Interviewer: The target is a muconolactone isomerase domain-containing protein from Bacteroidota: MARLSGKIRCNFAYTIKHKIMENQKNNIPDFTTPTTKILAIGRWTEKGLNPETRLPVMTKEVPATVRLYLTGAIEMWYVKPDLSGVVFIMNVADVDTAHQLLEKLPLGQAGMMEFDYTPLGPITPLRFLLSEEDAA

The starting binder is an antibody Fv, numbered sequentially along each chain: VH: EVQLVESGGGLVQPGGSLRLSCAASGLTLSNRTMSWVRQAPGKGLEWVSVFLDERNKSNADSVKGRFTISRDNSKNTLYLQMNSLRAEDTAVYYCARNVGMRGMAVWGQGTTVTVSS VL: DIQMTQSPSSLSASVGDRVTITCRASQSIDTWLNWYQQKPGKAPKLLIYAADNLESGVPSRFSGSGSGTDFTLTISSLQPEDFAIYYCQENKKLLTGYTFGPGTKVDIK

Backbone model:
Amino acid sequence: MARLSGKIRCNFAYTIKHKIMENQKNNIPDFTTPTTKILAIGRWTEKGLNPETRLPVMTKEVPATVRLYLTGAIEMWYVKPDLSGVVFIMNVADVDTAHQLLEKLPLGQAGMMEFDYTPLGPITPLRFLLSEEDAA
Amino acid sequence: EVQLVESGGGLVQPGGSLRLSCAASGLTLSNRTMSWVRQAPGKGLEWVSVFLDERNKSNADSVKGRFTISRDNSKNTLYLQMNSLRAEDTAVYYCARNVGMRGMAVWGQGTTVTVSS
Amino acid sequence: DIQMTQSPSSLSASVGDRVTITCRASQSIDTWLNWYQQKPGKAPKLLIYAADNLESGVPSRFSGSGSGTDFTLTISSLQPEDFAIYYCQENKKLLTGYTFGPGTKVDIK
């Protein structure tokens, strides 16, 4: 098995660019990707901005979110540095499943947080590196 | 402040086509869930179509195969392409923003479509 | 497919009356039920979401209750500006359809 050098790794990026241009010219299949994750970006509603009403719900929110994480449904989760909301990467394959899981958390049930969703999937253009390398 | 403004309504003959637009301001429509809802004269509200992206959208059965929802992110505008129009498609068409459990929290003022000979 | 019904289809009441409108789903929708108010010539306005949460800016005389299949909108003391049609709507799924109830018209005597 040949060891790849840094120069060879740079040539991989150049090769990917050329393969993509050739496939577009030759009408080769699109780069669609299956949905395997859902990005969910949570924002405070007007109701969620009041600290006196938010705090009791937050004390219930944290344990509920930990339980959801431990089911495997949450891959990663973060708080935005400006404290305007939270970000989840969900291990679910459709938006409605992510919606139902997150909106059942205490903040969602109290109407204090709402989410925007972005479906995510594998970086399918990378498959061009596999087909030519595997032929050897 | 979020505003949704529908346009493109008018009088059209049965079998004809029309494209409705919903221009948004104060909100970027990319990655946001949006709906079309219609209301025939003197009748109730009927959900027509919902769009998040080209793989996450759906139509009501009453318009399936005839209506196509889409979005142009560069224009921040949602569209409803209506083909093979019928008299029963006569309605005011509203654009609405869907927000989680709050449902359709923001509505436009509507655009009127009349399908008649 | 979820069917939604409302009762009554219309009613007349006096200012100050307590008004109750019911909504029934053909199958359980848990608490995924919204209420909208629509005045003549205007777009609908969200009043209550998730069965019992009051939307910001909506007067406290409006309230909602219920879960599963049976839901109620209550106006504790009817005001002249509450003359409108009220719609319930199931909101269980974000991307696979929504069903509105047929509406309840509230007229002021």

How does it sit?

Designer: Heavy-chain arginines pair with the target's acidic strand residues Glu114 and Asp116, while light-chain loops lie along the target helix spanning Val95 to Lys104. Every structure and outcome here is computed, not measured.

Interviewer: If I introduce glutamine in place of heavy-chain Arg55, does predicted binding go down?

Designer: No, it holds about steady. This CDR-H2 arginine hydrogen-bonds to the backbone of target Thr33, whereas glutamine only grazes that stretch. The bond seems dispensable, but the starting design remains the reference.

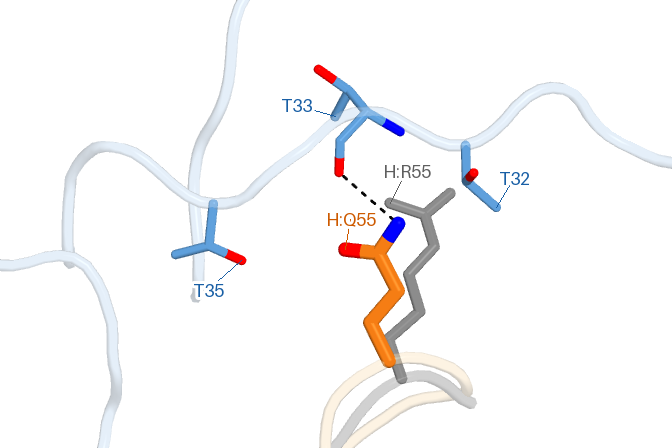
Glutamine in place of heavy-chain Arg55 near target Thr32, Thr33 and Thr35, with the old side chain gray, the new orange and target residues blue. Each close-up shows one of several predicted models, with close polar atoms joined by dashes; the text goes by what most predictions agree on, which may be fewer bonds.

Interviewer: Tell me if serine in place of heavy-chain Arg32 compromises binding.

Designer: Yes, predicted binding is compromised. In CDR-H1, arginine packs against target Asp116 and forms a salt bridge with it. Serine makes no lasting contact. Losing that pairing probably outweighs any relief from repulsion by target Arg43, so arginine stays.

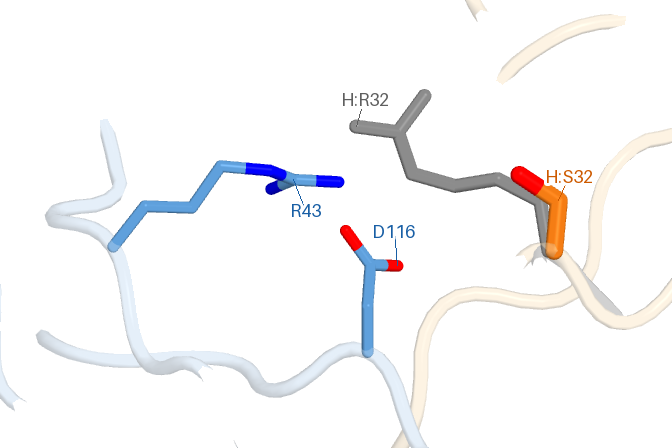
Serine in place of heavy-chain Arg32, with target Arg43 and Asp116.

Interviewer: True or false: with valine in place of heavy-chain Asp53 and threonine in place of light-chain Leu94, the candidate binds less tightly than the reference.

Designer: True, far less tightly in the prediction, and it cannot be placed reliably. Asp53, in CDR-H2, only brushes target Pro119. Leu94, in CDR-L3, packs against target His99 and Tyr117, and its backbone bonds to Asp96. Smaller, polar threonine may fill that spot poorly, but neither mutation can be blamed individually. Both are dropped.

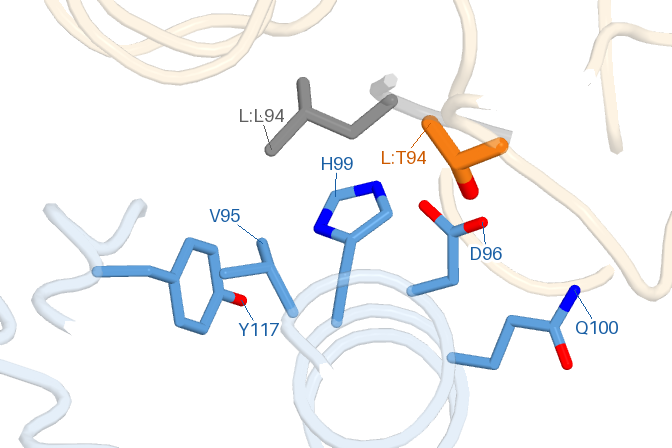
Threonine in place of light-chain Leu94, with target Val95, Asp96, His99, Gln100 and Tyr117.

Interviewer: Say whether histidine in place of light-chain Tyr49, with tryptophan in place of light-chain Lys92, hurts or helps.

Designer: It helps predicted binding greatly, and this becomes the reference. At framework position 49, the hydrogen bond moves from the backbone of target Gly111 to that of Gln109. In CDR-L3, tryptophan keeps the backbone bond to target Gln100 and adds packing with its broad ring. The pose shifts too: heavy-chain Asn31 engages target Arg43, and heavy-chain Arg32 leaves Asp116. The credit belongs to the pair.

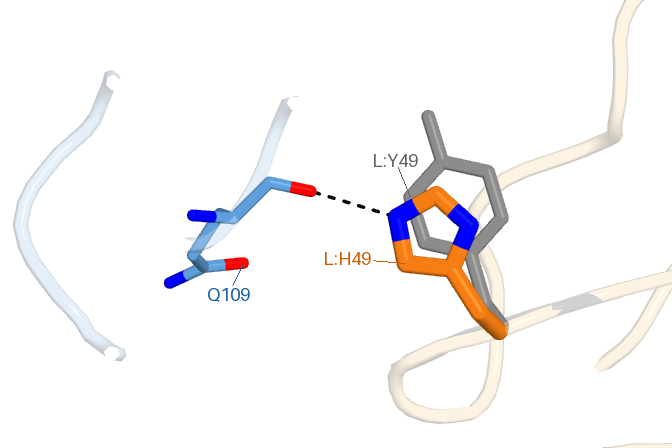
Histidine in place of light-chain Tyr49 near target Gln109, with the old binder laid onto the new pose.

Interviewer: Label aspartate in place of light-chain Asn91 as gain, loss or neutral.

Designer: A large predicted loss, with no dependable pose. This CDR-L3 asparagine scarcely meets target His99, so contacts explain little. A negative charge may be unwelcome here, and asparagine stays.

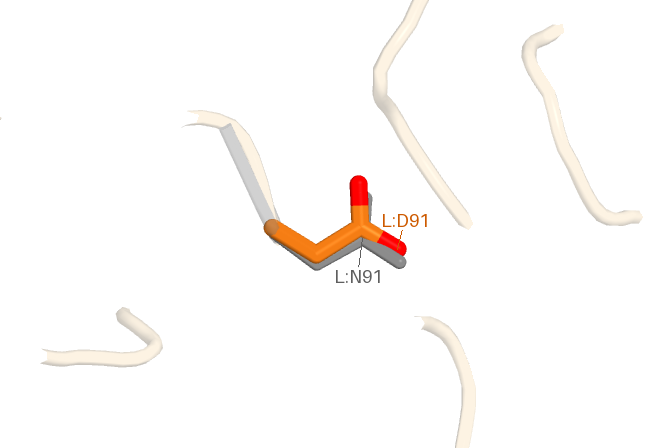
Aspartate in place of light-chain Asn91, laid onto the earlier pose, with no target residue close enough to draw.

Interviewer: With phenylalanine in place of light-chain Asp30, does predicted binding go down?

Designer: Yes, it drops sharply, and no convincing pose emerges. The CDR-L1 aspartate forms a salt bridge with target Lys104, which a bulky, uncharged ring cannot reproduce. The reference stands.

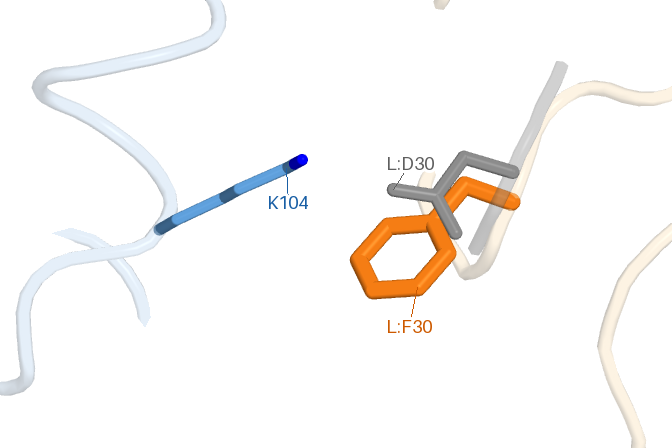
Phenylalanine in place of light-chain Asp30, with target Lys104.

Interviewer: Tell me if asparagine in place of heavy-chain Gly100 compromises binding.

Designer: Yes, severely in the prediction, leaving the pose uncertain. Glycine makes only glancing contact with target Glu103, but CDR-H3 may need its small size or backbone flexibility. It stays.

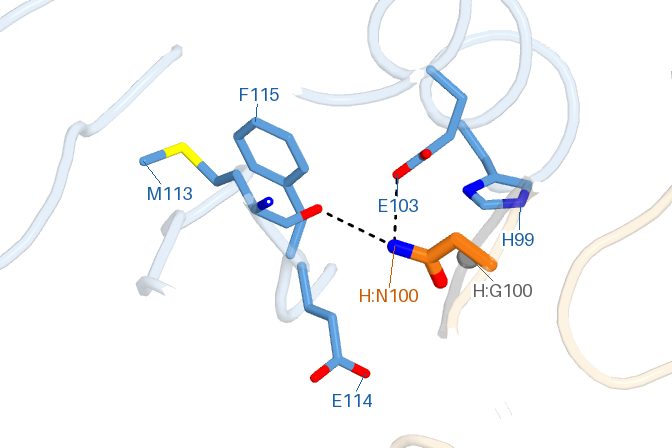
Asparagine in place of heavy-chain Gly100, with target His99, Glu103, Met113, Glu114 and Phe115.

Interviewer: True or false: phenylalanine in place of light-chain Trp32 makes binding weaker than the reference's.

Designer: False; it is predicted to bind more tightly and becomes the reference. In CDR-L1, tryptophan lies against target His99, Gln100 and Glu103. Phenylalanine keeps these and adds Lys104. The smaller ring may let its neighbors settle closer, since light-chain Asp30 now packs against Lys104 and the backbone of light-chain Asn91 bonds to His99.

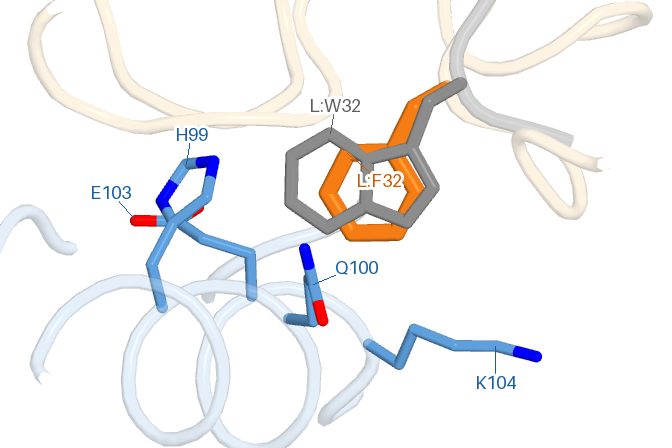
Phenylalanine in place of light-chain Trp32, with target His99, Gln100, Glu103 and Lys104.

Interviewer: Does phenylalanine in place of heavy-chain Gly100 hurt or help?

Designer: It hurts predicted binding badly. The ring reaches target Glu103, Phe115 and Tyr117, far beyond glycine's light touch, but heavy-chain Asn31 loses packing on target Arg43, and heavy-chain Val99 loses Gly111. Together with the asparagine result, this suggests a side chain here disturbs the loop's fit. Glycine stays.

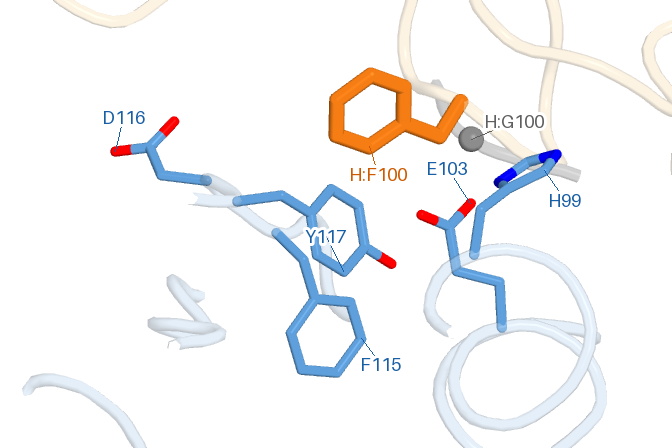
Phenylalanine in place of heavy-chain Gly100, with target His99, Glu103, Phe115, Asp116 and Tyr117.

Interviewer: Gain, loss or neutral for threonine in place of light-chain Asp30?

Designer: A predicted loss. Aspartate's packing and salt bridge with target Lys104 dwindle to a faint touch. Since small and large uncharged replacements both do worse, the charge probably matters. Aspartate stays.

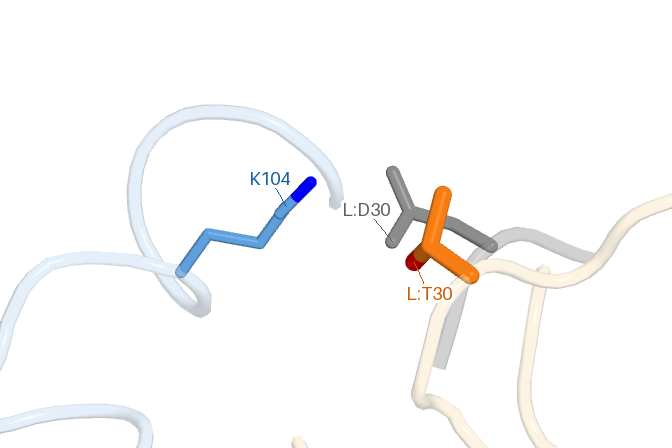
Threonine in place of light-chain Asp30, with target Lys104.

Interviewer: If I introduce arginine in place of heavy-chain Val99, does predicted binding go down?

Designer: Yes, steeply. The CDR-H3 valine nestles against target Thr45 and Gly111, while arginine finds no stable partner. The pose shifts, separating heavy-chain Asn31 from target Arg43 and heavy-chain Arg32 from Glu114. The spot seems suited to something compact and nonpolar, so valine stays.

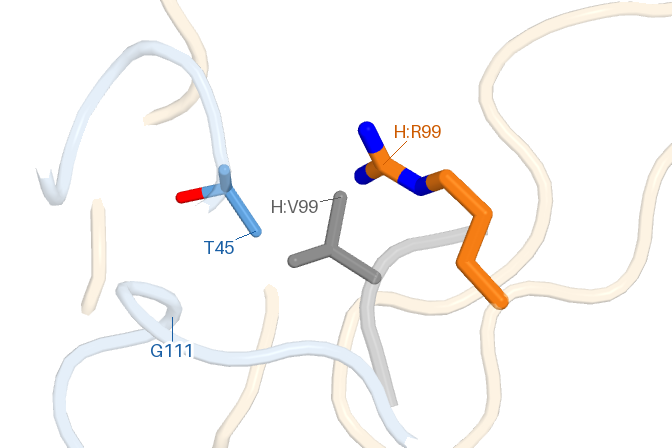
Arginine in place of heavy-chain Val99, with target Thr45 and Gly111.

Interviewer: Tell me if arginine in place of heavy-chain Val99, plus lysine in place of light-chain Trp92, compromises binding.

Designer: Yes, predicted binding is heavily compromised. Arginine trades valine's packing for a salt bridge with target Glu114. Lysine keeps the backbone bond to target Gln100 but loses tryptophan's packing, and the pose shifts. Arginine alone is already very costly, so lysine's share is unclear. Neither is kept.

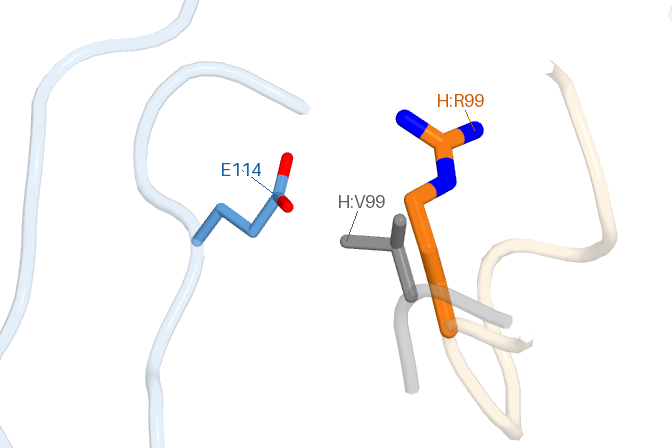
Arginine in place of heavy-chain Val99 near target Glu114, with the old binder laid onto the new pose.

Interviewer: True or false: glutamine in place of light-chain Asn91 weakens binding.

Designer: True, it is predicted to bind less tightly. The backbone bond to target His99 survives, so local contacts don't explain it. The longer side chain may cause the accompanying pose shift, which pulls heavy-chain Asn31 off target Arg43. Asparagine stays.

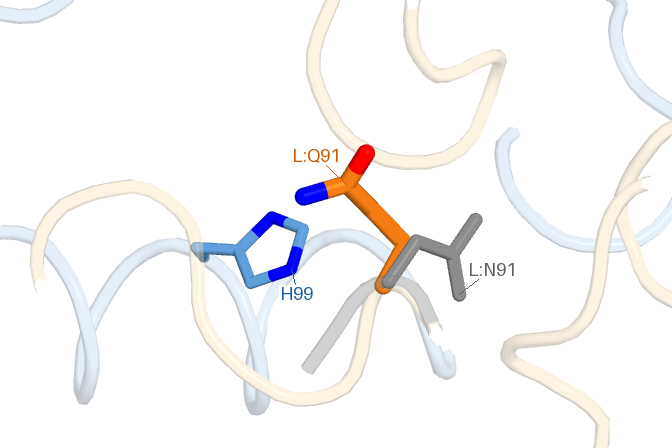
Glutamine in place of light-chain Asn91, with target His99.

Interviewer: Say whether arginine in place of heavy-chain Val99, with tryptophan in place of light-chain Phe32, hurts or helps.

Designer: It hurts predicted binding considerably. The pose shifts, and arginine pairs with target Glu114 instead of packing against Thr45 and Gly111. Tryptophan holds target Glu103 and Lys104 but loses His99 and Gln100. Each residue also fares worse in a separate comparison, and the new salt bridge does not appear to compensate. The reference stands.

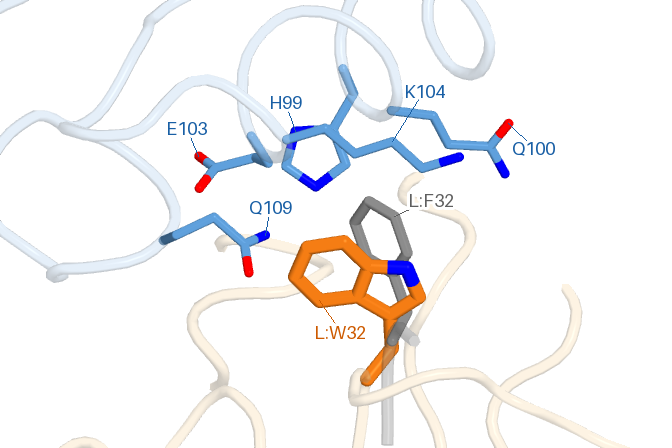
Tryptophan in place of light-chain Phe32, with target His99, Gln100, Glu103, Lys104 and Gln109.

Interviewer: Label isoleucine in place of light-chain Asn53 as gain, loss or neutral.

Designer: A predicted gain, making it the reference. In this pose the CDR-L2 asparagine only skims target Gln109, while isoleucine packs against it, plausibly using the nonpolar part of glutamine's side chain. Heavy-chain Arg32 also gains a salt bridge with target Glu46.

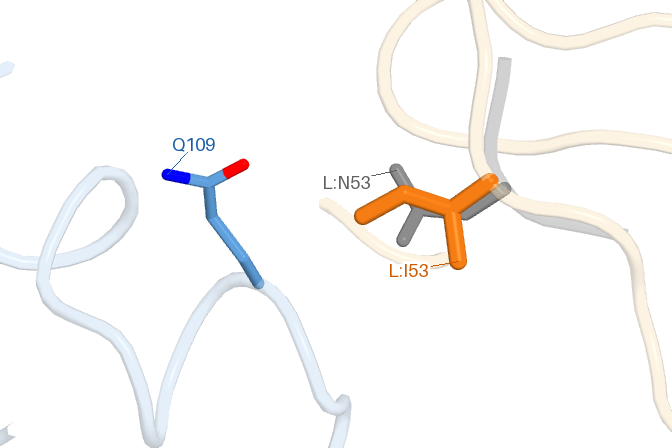
Isoleucine in place of light-chain Asn53, with target Gln109.

Interviewer: With aspartate in place of heavy-chain Asn31, does predicted binding go down?

Designer: No, it stays about level. In CDR-H1, aspartate still packs against target Arg43 but loses the backbone hydrogen bond, and no salt bridge forms despite the opposite charges. Bonds gained and lost elsewhere may cancel out. The reference is unchanged.

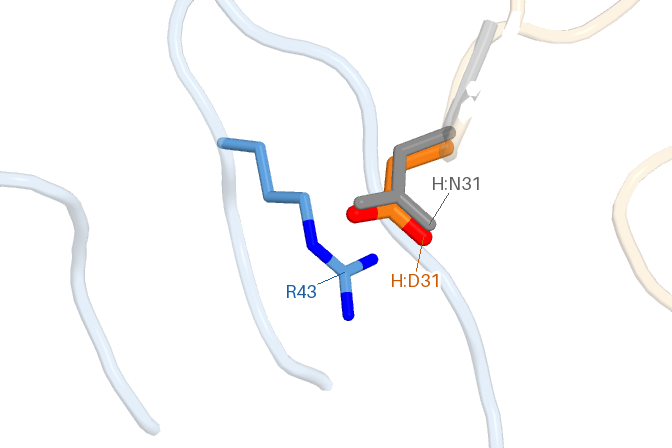
Aspartate in place of heavy-chain Asn31, with target Arg43.

Interviewer: Which design comes out best?

Designer: The one carrying light-chain Phe32, His49, Ile53 and Trp92, with the original heavy chain. Its modelled interface is confident, and its predicted binding is far better than the starting design's: VH: EVQLVESGGGLVQPGGSLRLSCAASGLTLSNRTMSWVRQAPGKGLEWVSVFLDERNKSNADSVKGRFTISRDNSKNTLYLQMNSLRAEDTAVYYCARNVGMRGMAVWGQGTTVTVSS VL: DIQMTQSPSSLSASVGDRVTITCRASQSIDTFLNWYQQKPGKAPKLLIHAADILESGVPSRFSGSGSGTDFTLTISSLQPEDFAIYYCQENWKLLTGYTFGPGTKVDIK

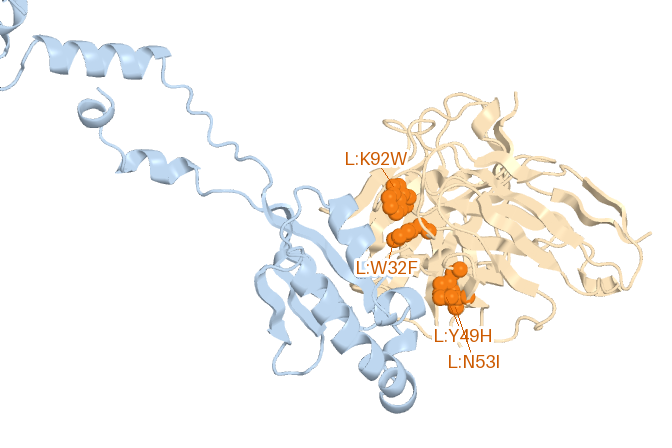
The final complex, with the target pale blue, the binder pale orange and side chains that differ from the start as orange spheres.

Interviewer: What does this target want from a binder?

Designer: Along the target's helix, the predictions favor light-chain packing: phenylalanine at 32, leucine at 94 and an acidic residue at 30 facing Lys104. They favor nonpolar light-chain Ile53 against target Gln109, and light-chain His49 and Trp92 together. On the heavy chain, they favor compact Val99 against target Thr45 and Gly111, glycine at 100, and arginines at 32 and 97 facing the target's acidic residues. Heavy-chain positions 31 and 55 look more tolerant.

They argue against adding charge or length at light-chain 91, removing the charge at light-chain 30, adding a side chain at heavy-chain 100, or putting arginine at heavy-chain 99. New contacts seem to pay only when the surrounding interface stays well seated.